The target was an arthropod trans-1,2-dihydrobenzene-1,2-diol dehydrogenase, possibly a single domain of it.

Target sequence: MATKWGVASAGKISNDFVAAVRGMNSNEHEFVAIAARNLLSAESFASRHHIQKAYGSYEELAVDKEVEVVYIGCINSQYYSLAKLMMENGKHVLLEKPMTLSLKQTKALGEIARKHNRFLMEDSHTRITFEFRNSELSTAAKTFML

Starting minibinder sequence: SPDERRIARNILRMFKEMVERVRRNRERGRDDSDETKRLRRILERMYDFLQEQGAYYPIDDDDREEFREVLREIKEVI

Modelled complex:
């Protein structure tokens, strides 16, 4: 069953990710929606990548029940607020390395993930731990060790 | 949930496929192709994130070993 993706931000980083995944000829991933602050930019991105839904707001993407995972392709200060918005609305988030995230912001995203879907992040060096919960996870929710 | 495990496994396979494409292109003398450069950028960004903080997603013991192997394979090609 294919994973249904939303894309946040219609920039070059998002374009690279979508092009790479679509070029792999995989039936495991489907891009179903794209959002940007500018609707025309989202529509252009959608047309270029054959994505059915384009939104002029990230809030519309966040409430789209078809979307399971959001790729956040922005690198600016909005990254934290977008990840928070998506996870608060039950979306999983695939991240690029956020240049602007502090340890405090990373911990806050972990608490949000724990509250809504639990992401578990841990290392051996005092990093923030996130838990990714489901009905079978309690025995398999083991710390990832780098 | 079964949906969360499916999503996690599909993402791991996605990264493994990216690594395999980089390896194939390298073997064929196409290490400088646009596709290889794009895949490396994506893999580098993901590797840095996963190594430093990582998002630990719900996996069983078998999937956890696959995740560690995928990380090692990403490191090899970036």
């Amino acid at each position: 069953m294919a994973t249904k993706w939303g894309v946040a931000s219609a920039g070059k980083i998002s374009n690279d990710f979508v092009a790479a995944v679509r070029g792999m000829n995989s039936n495991e991933h489907e891009f179903v929606a794209i959002a940007a602050r500018n609707l025309l930019s989202a529509e252009s991105f959608a047309s270029r990548h054959h994505i059915q839904k384009a939104y002029g707001s990230y809030e519309e993407l966040a409430v789209d029940k078809e979307v399971e995972v959001v790729y956040i392709g922005c690198i600016n200060s909005q990254y934290y607020s977008l990840a928070k918005l998506m996870m608060e609305n039950g979306k999983h988030v695939l991240l690029e390395k956020p240049m602007t995230l502090s340890l405090k912001q990373t911990k806050a995203l972990g608490e949000i993930a724990r509250k809504h879907n639990r992401f578990l992040m841990e290392d051996s060096h005092t990093r923030i731990t996130f838990e990714f919960r489901n009905s079978e996870l309690s025995t398999a929710a083991k710390t990832f060790m780098l | 949930s079964p949906d969360e495990r499916r999503i996690a496994r599909n993402i791991l396979r996605m990264f493994k496929e990216m690594v395999e494409r980089v390896r194939r292109n390298r073997e064929r003398g196409r290490d400088d192709s646009d596709e290889t450069k794009r895949l490396r950028r994506i893999l580098e960004r993901m590797y840095d994130f996963l190594q430093e903080q990582g998002a630990y997603y719900p996996i069983d013991d078998d999937d956890r070993e696959e995740f560690r192997e995928v990380l090692r394979e990403i490191k090899e090609v970036i």

Every structure and outcome below was computed by comparing modelled complexes, not measured.

In the first round, the binder received p.Ser1Tyr and p.Phe15Val, and its predicted binding trailed that of the starting design. Ser1 had grazed the target's Asn134, and Phe15 its Leu94, but neither replacement held a steady contact. The binder shifted, and its Met46 also left Leu94. The starting design remained the incumbent.

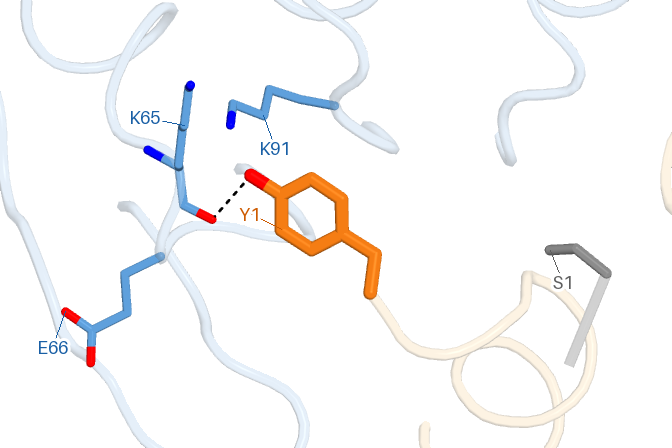
Binder substitution p.Ser1Tyr near target Lys65, Glu66 and Lys91, with the old binder overlaid on the new pose, the old side chain gray, the new one orange and target residues blue. These views use one predicted model apiece and draw its polar contacts as dashes; the description keeps to bonds found in a majority of the models.

The model suggested that p.Phe49Val raised affinity. In the binder's second helix, Phe49 had rested against the target's Leu95, whereas valine only brushed Glu96. Lighter contact would not itself explain a gain, but the smaller side chain may have let the binder settle into a better position. This variant became the incumbent.

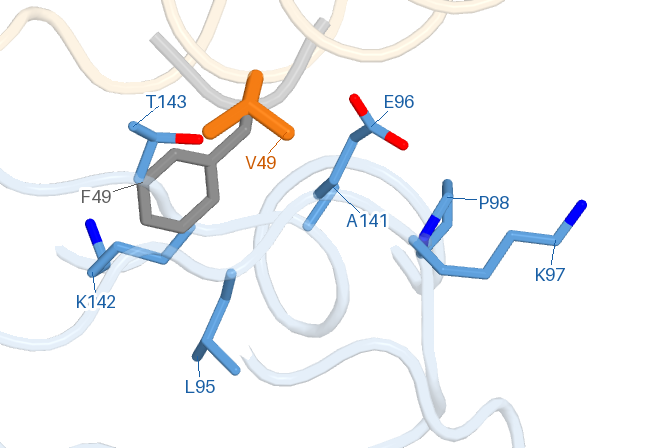
p.Phe49Val near target Leu95, Glu96 and Lys97.

Together, p.Met18Leu and p.Glu52Ala were a probable impairment. Leucine kept methionine's contact with the target's Met24 and added Ala20, while alanine skimmed Asp123 and Ser124, which glutamate had not engaged. However, the binder moved, and its Arg38 lost the target's Ala19 and Ala20, perhaps outweighing those gains. The pair was discarded.

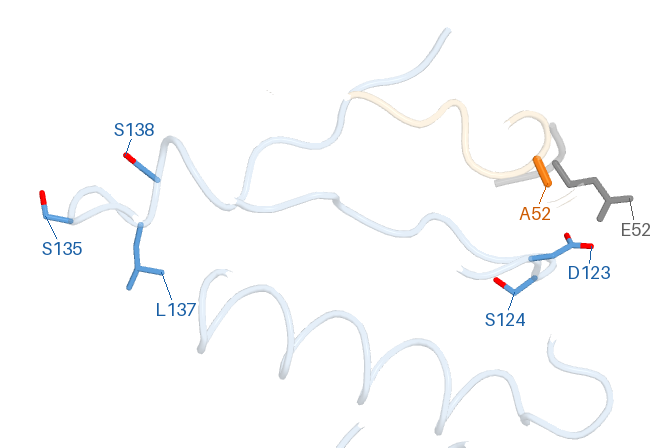
p.Glu52Ala near target Asp123 and Ser124.

Predicted binding by the variant carrying p.Glu4Arg, p.Ile42Val and p.Tyr56Arg surpassed that of the incumbent. In the first helix, Arg4 kept the target's His92 and reached Phe119. Val42 nestled against target Asp16 and Phe17, which isoleucine had only grazed. In the loop, Arg56 traded a backbone hydrogen bond with target Met145 for contact with Thr129. The repositioned binder also formed a salt bridge from its Arg45 to Asp16. All three substitutions were kept, though their contributions could not be separated.

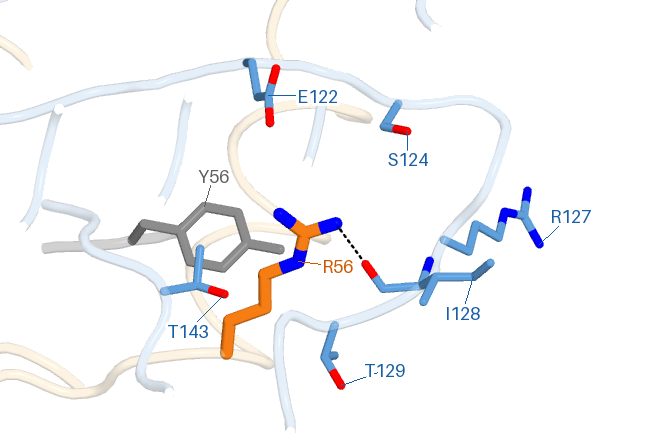
p.Tyr56Arg near target Arg127, Ile128 and Thr129, with the old binder overlaid on the new pose.

According to the model, p.Met14Leu with p.Arg38Leu left affinity higher than before. Leu14 retained the target's Val21 and His29 but gave up Trp5 and Phe17. Leu38 lay against Asp16, Ala19 and Ala20 as arginine had, without the salt bridge to Asp16. Meanwhile the binder's Met18 gained target Ala20 and Val21, and its Leu39 gained Met24. Closer nonpolar packing along this target helix plausibly repaid the lost charge pair, and both leucines were carried forward.

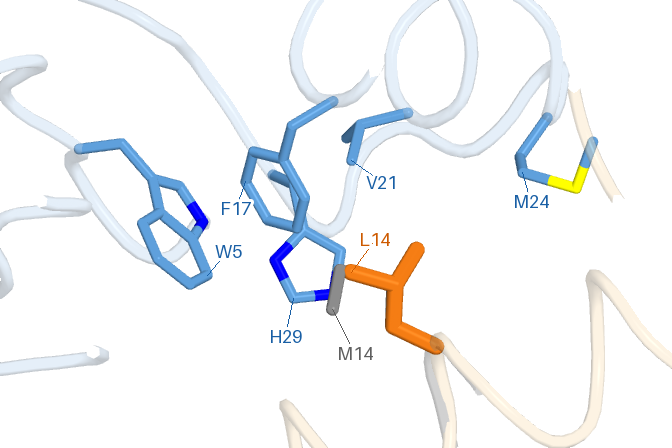
p.Met14Leu among target Trp5, Phe17, Val21, Met24 and His29.

The combination of p.Leu14Phe, p.Phe15Ile and p.Arg21Glu was a probable impairment, and a large one. Phe14 touched more of the target than leucine had, adding Trp5, Phe17 and Met24, but the binder shifted and its Met18 lost Ala20 and Val21. Ile15 dropped phenylalanine's faint contacts, and Glu21 could not donate arginine's hydrogen bond to the backbone of target Gly23. Crowding by the new ring was one possible cause. The incumbent stood.

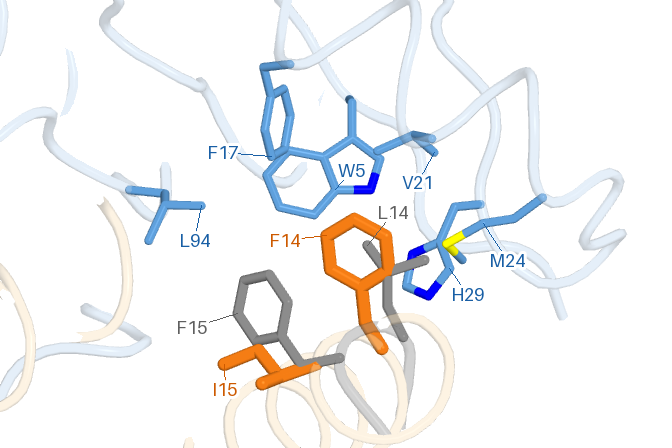
p.Leu14Phe and p.Phe15Ile near target Trp5, Phe17, Val21 and Leu94.

With p.Arg4Gln, p.Arg21Glu and p.Leu38Arg, computed binding fell behind the incumbent's. Gln4 left the target's His92 and moved its hydrogen bond from Asn117 to the Arg118 backbone. Arg38 restored the salt bridge to target Asp16, but position 21 again lost its bond to Gly23, and the binder's Met18 and Val42 both left Ala20. The recovered charge pair apparently could not offset these losses, and the set was rejected.

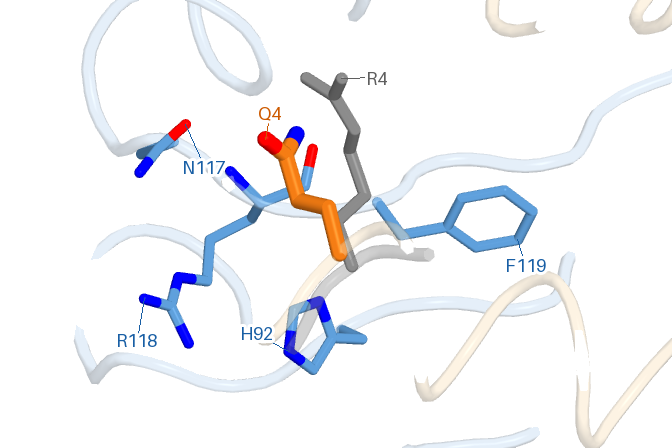
p.Arg4Gln near target His92, Asn117, Arg118 and Phe119.

The model indicated that p.Arg56Ile, p.Pro58Asp and p.Phe67Leu left affinity about where it was. Position 56, which by then lay against the target's Phe144, moved to Met121. The other two substitutions removed only glancing contacts, with target Asn117 and Met121 respectively. The loop and third helix thus seemed tolerant, and the incumbent was retained.

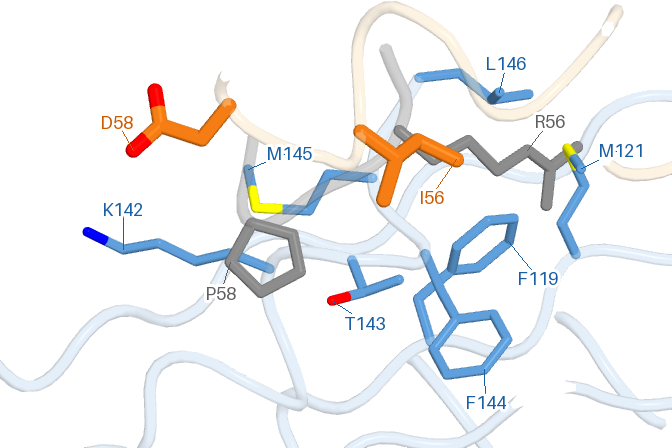
p.Arg56Ile and p.Pro58Asp near target Phe119, Met121 and Phe144.

For p.Ile7Asn with p.Met18Tyr, the forecast was severe impairment. Ile7 had leaned on the target's Val69 and His92, and Met18 on Ala20, Val21 and Met24. The variant could not be placed reliably, so its contacts were unknown. Making one nonpolar contact polar and another bulky may have undermined the first helix's fit at two points. Neither substitution was kept.

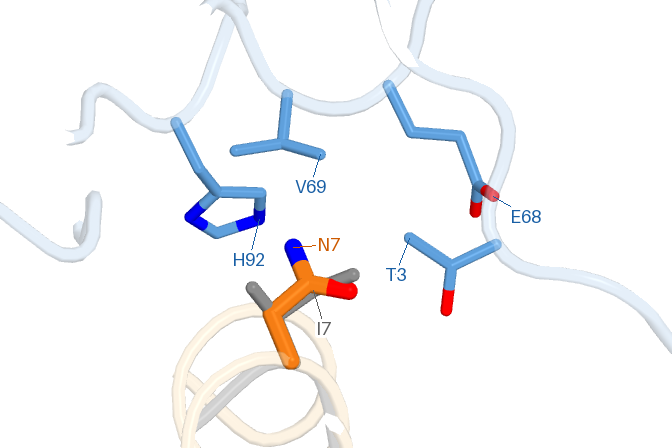
p.Ile7Asn near target Thr3, Glu68, Val69 and His92, with the variant overlaid on the earlier design's pose.

Modelled binding after p.Ala8Lys, p.Met18Ile and p.Arg21Trp trailed that of the incumbent. Lys8 lost alanine's contact with the target's Phe119 and merely skimmed Leu146 as the binder moved. Ile18 kept only Met24 of methionine's target partners, perhaps because a branched chain reached less far. Trp21 also lay against Met24, but lacked the hydrogen bond to Gly23. The variant was dropped.

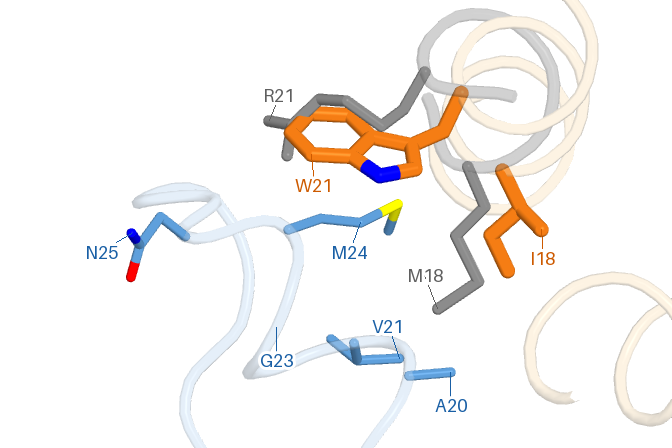
p.Met18Ile and p.Arg21Trp near target Ala20, Val21, Gly23 and Met24.

The model suggested that p.Ser1Gln, p.Ile59Trp and p.Phe67Trp left affinity essentially unchanged. Gln1 lost serine's hydrogen bond to the target's Asn117, and neither tryptophan engaged the target steadily, so their large surfaces went unused. The binder's Met18 again lost Ala20 and Val21 while other contacts formed, a sign that this loss alone need not be costly. The incumbent stayed.

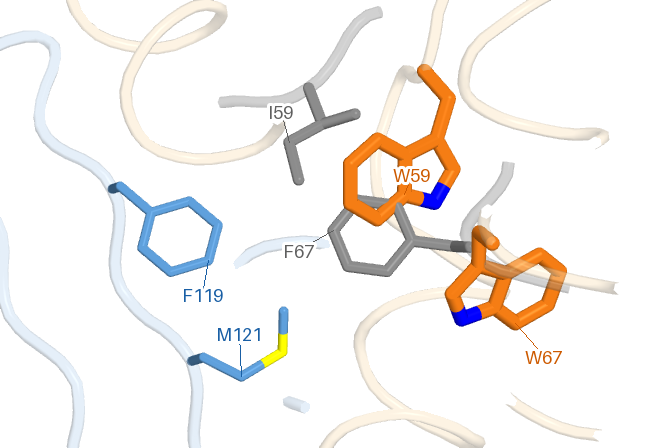
p.Phe67Trp and p.Ile59Trp with target Phe119 and Met121.

The substitutions p.Glu17Arg, p.Glu52Asp and p.Ala55Asp amounted to a probable improvement. Glu17 had sat close to the target's Glu28, and arginine removed that like-charge pairing while meeting Ser26. Asp52 remained near target Asp123, as glutamate had, but added a hydrogen bond to the Ser124 backbone. Asp55 lost a marginal contact with target Thr143. Reduced repulsion, the new bond or both could have accounted for the gain, and this variant became the incumbent.

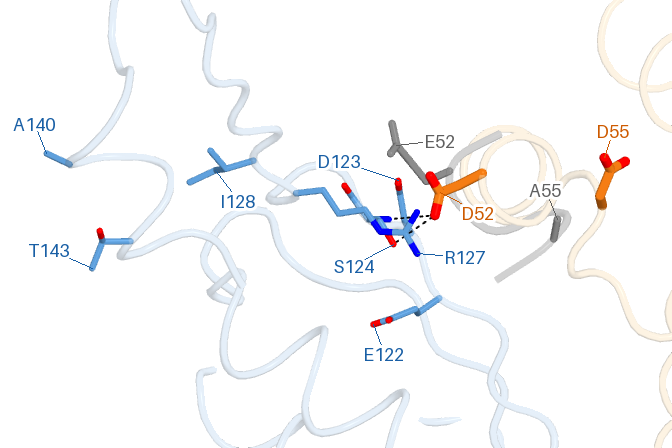
p.Glu52Asp and p.Ala55Asp near target Asp123, Ser124 and Thr143.

Predicted binding with p.Arg17Gly, p.Glu35Ala and p.Arg45His fell far below the incumbent's. Arg17 had touched the target's Ser26, Glu35 had grazed Gly23 and Met24, and Arg45 had formed a salt bridge with Asp16 while lying against Glu96. No dependable arrangement emerged for the variant. Histidine, shorter and mostly uncharged, would poorly replace arginine between two acids, and glycine tends to destabilize helices, so either might have contributed. The set was discarded.

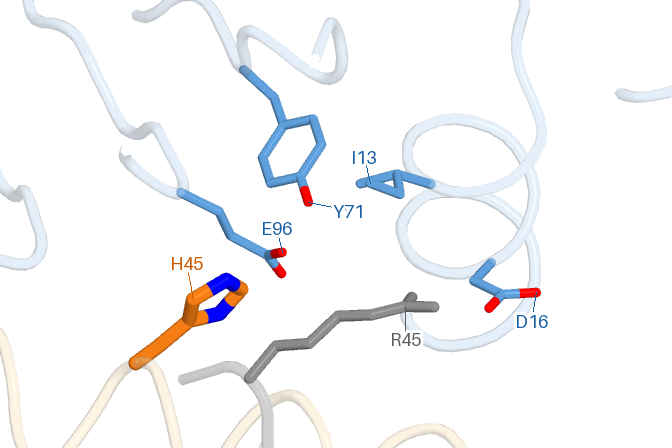
p.Arg45His near target Ile13, Asp16 and Glu96, with the variant overlaid on the earlier design's pose.

The model put affinity lower than before for p.Ile7Asn with p.Asn10His. Asn7 exchanged contact with the target's His92 for Val69 and a hydrogen bond to Thr3. His10 preserved asparagine's bonds to target Thr3 and His29 and added one to the Glu28 backbone. New hydrogen bonds must repay the cost of shedding water, and these may not have compensated for losing isoleucine. The incumbent was kept.

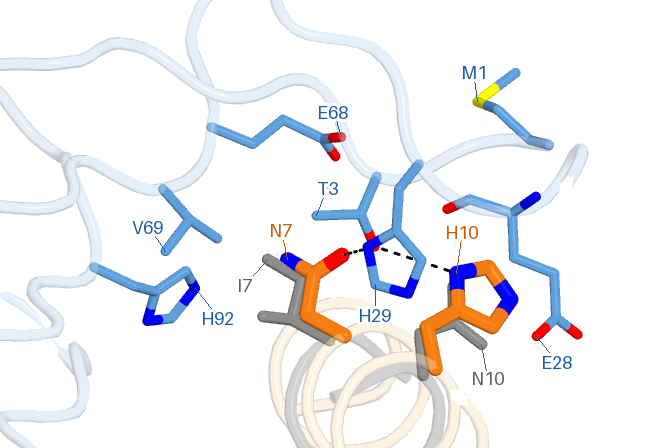
p.Asn10His and p.Ile7Asn near target Thr3, Glu28, His29, Val69 and His92.

Introducing p.Ser1Thr, p.Asp3His and p.Met46Arg brought a probable impairment. Thr1 lost a faint contact with the target's Asn117, and His3 bonded to Glu68, which had faced aspartate's like charge, instead of His92. Arg46 kept methionine's contact with target Leu94, adding a hydrogen bond to the Leu95 backbone and a salt bridge to Glu96. These favorable-looking contacts did not explain the decline, although the binder also shifted. None of the three was adopted.

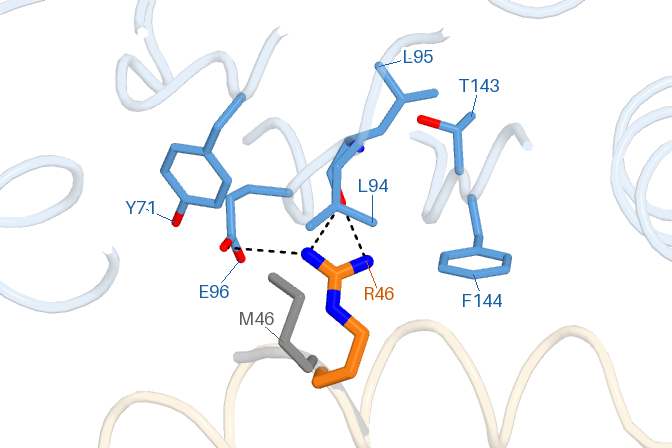
p.Met46Arg near target Leu94, Leu95 and Glu96, with the old binder overlaid on the new pose.

Expected binding by the p.Arg4Ala and p.Arg17Gln variant resembled that of the incumbent. Ala4 lost the target's Phe119 and only brushed His92, while Gln17 left Ser26 to lie against Met24 and bond to its backbone. Unless the effects cancelled, neither arginine was essential, and avoiding a negative charge at position 17 may have sufficed. The incumbent remained.

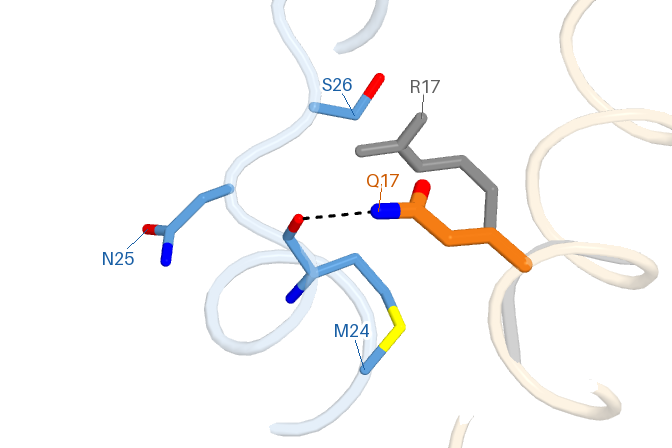
p.Arg17Gln near target Met24, Asn25 and Ser26.

In the model, p.Arg6Lys with p.Val42Leu lowered affinity. Lys6 preserved the salt bridge to the target's Glu68. Leu42, however, only skimmed Asp16, Phe17 and Ala20, where valine had sat snugly, and the binder's Arg13 lost its salt bridge to Glu28. Since isoleucine had also fitted loosely before round four, the site seemed to suit the smaller valine. The pair was rejected.

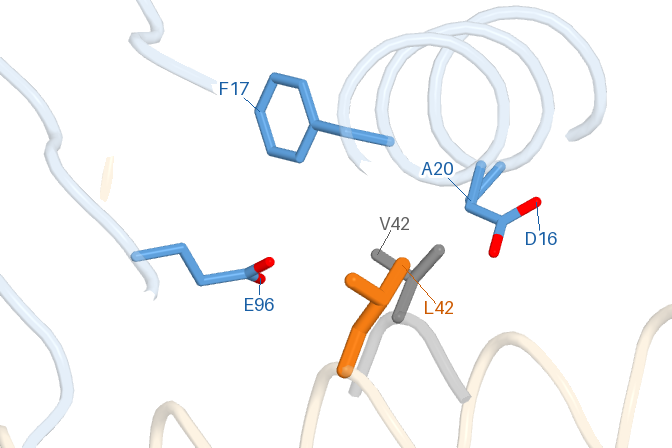
p.Val42Leu near target Asp16, Phe17, Ala20 and Glu96.

On its own, p.Gln53Ile was a probable impairment. Near the end of the second helix, glutamine had rested against the target's Met121 and hydrogen-bonded to the Glu122 backbone. Isoleucine lost both and met Phe130 instead. Its nonpolar side chain could not replace that bond, a likely reason for the decline, and Gln53 was retained.

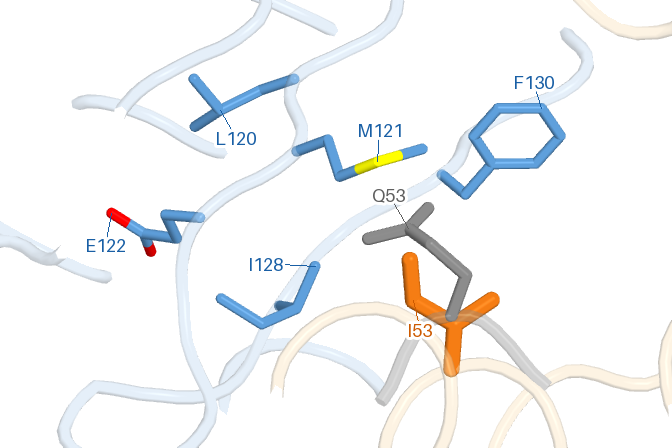
p.Gln53Ile near target Met121, Glu122 and Phe130.

The best design overall was the incumbent from round twelve, predicted to bind far better than the starting design, with a confidently modelled interface. It carried p.Glu4Arg, p.Met14Leu, p.Glu17Arg, p.Arg38Leu, p.Ile42Val, p.Phe49Val, p.Glu52Asp, p.Ala55Asp and p.Tyr56Arg.

Final sequence: SPDRRRIARNILRLFKRMVERVRRNRERGRDDSDETKLLRRVLERMYDVLQDQGDRYPIDDDDREEFREVLREIKEVI

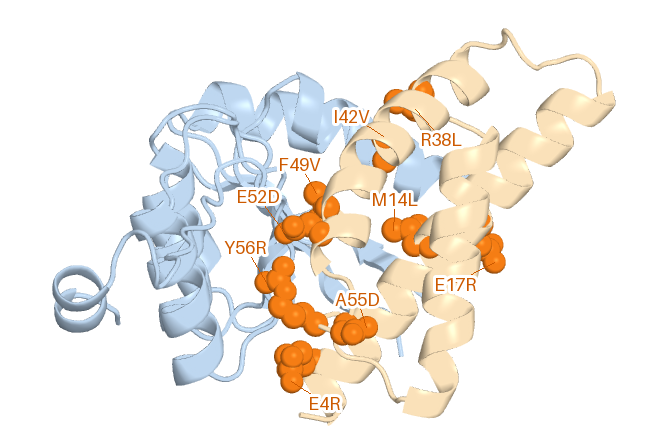
The whole final complex, with the target pale blue, the binder pale orange and side chains that differ from the start as orange spheres.

Overall, the predictions favored moderately sized nonpolar side chains against the target helix spanning Asp16 to Met24, supplied by the binder's Leu14, Met18, Leu38, Leu39 and Val42. They also favored binder Ile7 against target His92, Met46 against Leu94, and valine over phenylalanine at position 49. Around this packing, binder Arg6 and Arg13 paired with target Glu68 and Glu28, and Arg41 and Arg45 with Asp16. Binder Asn10 bonded to target Thr3, while Arg21, Asp52 and Gln53 bonded to the backbone at Gly23, Ser124 and Glu122. Binder positions 4, 56, 58, 59 and 67 appeared more forgiving.

The predictions argued against greater bulk at binder positions 14, 42 and 49, a polar residue at 7, an acid at 17, and replacing Met18, Arg21, Arg45 or Gln53. Only positions 49 and 53 were tested alone, so the other preferences were inferences from substitutions made together.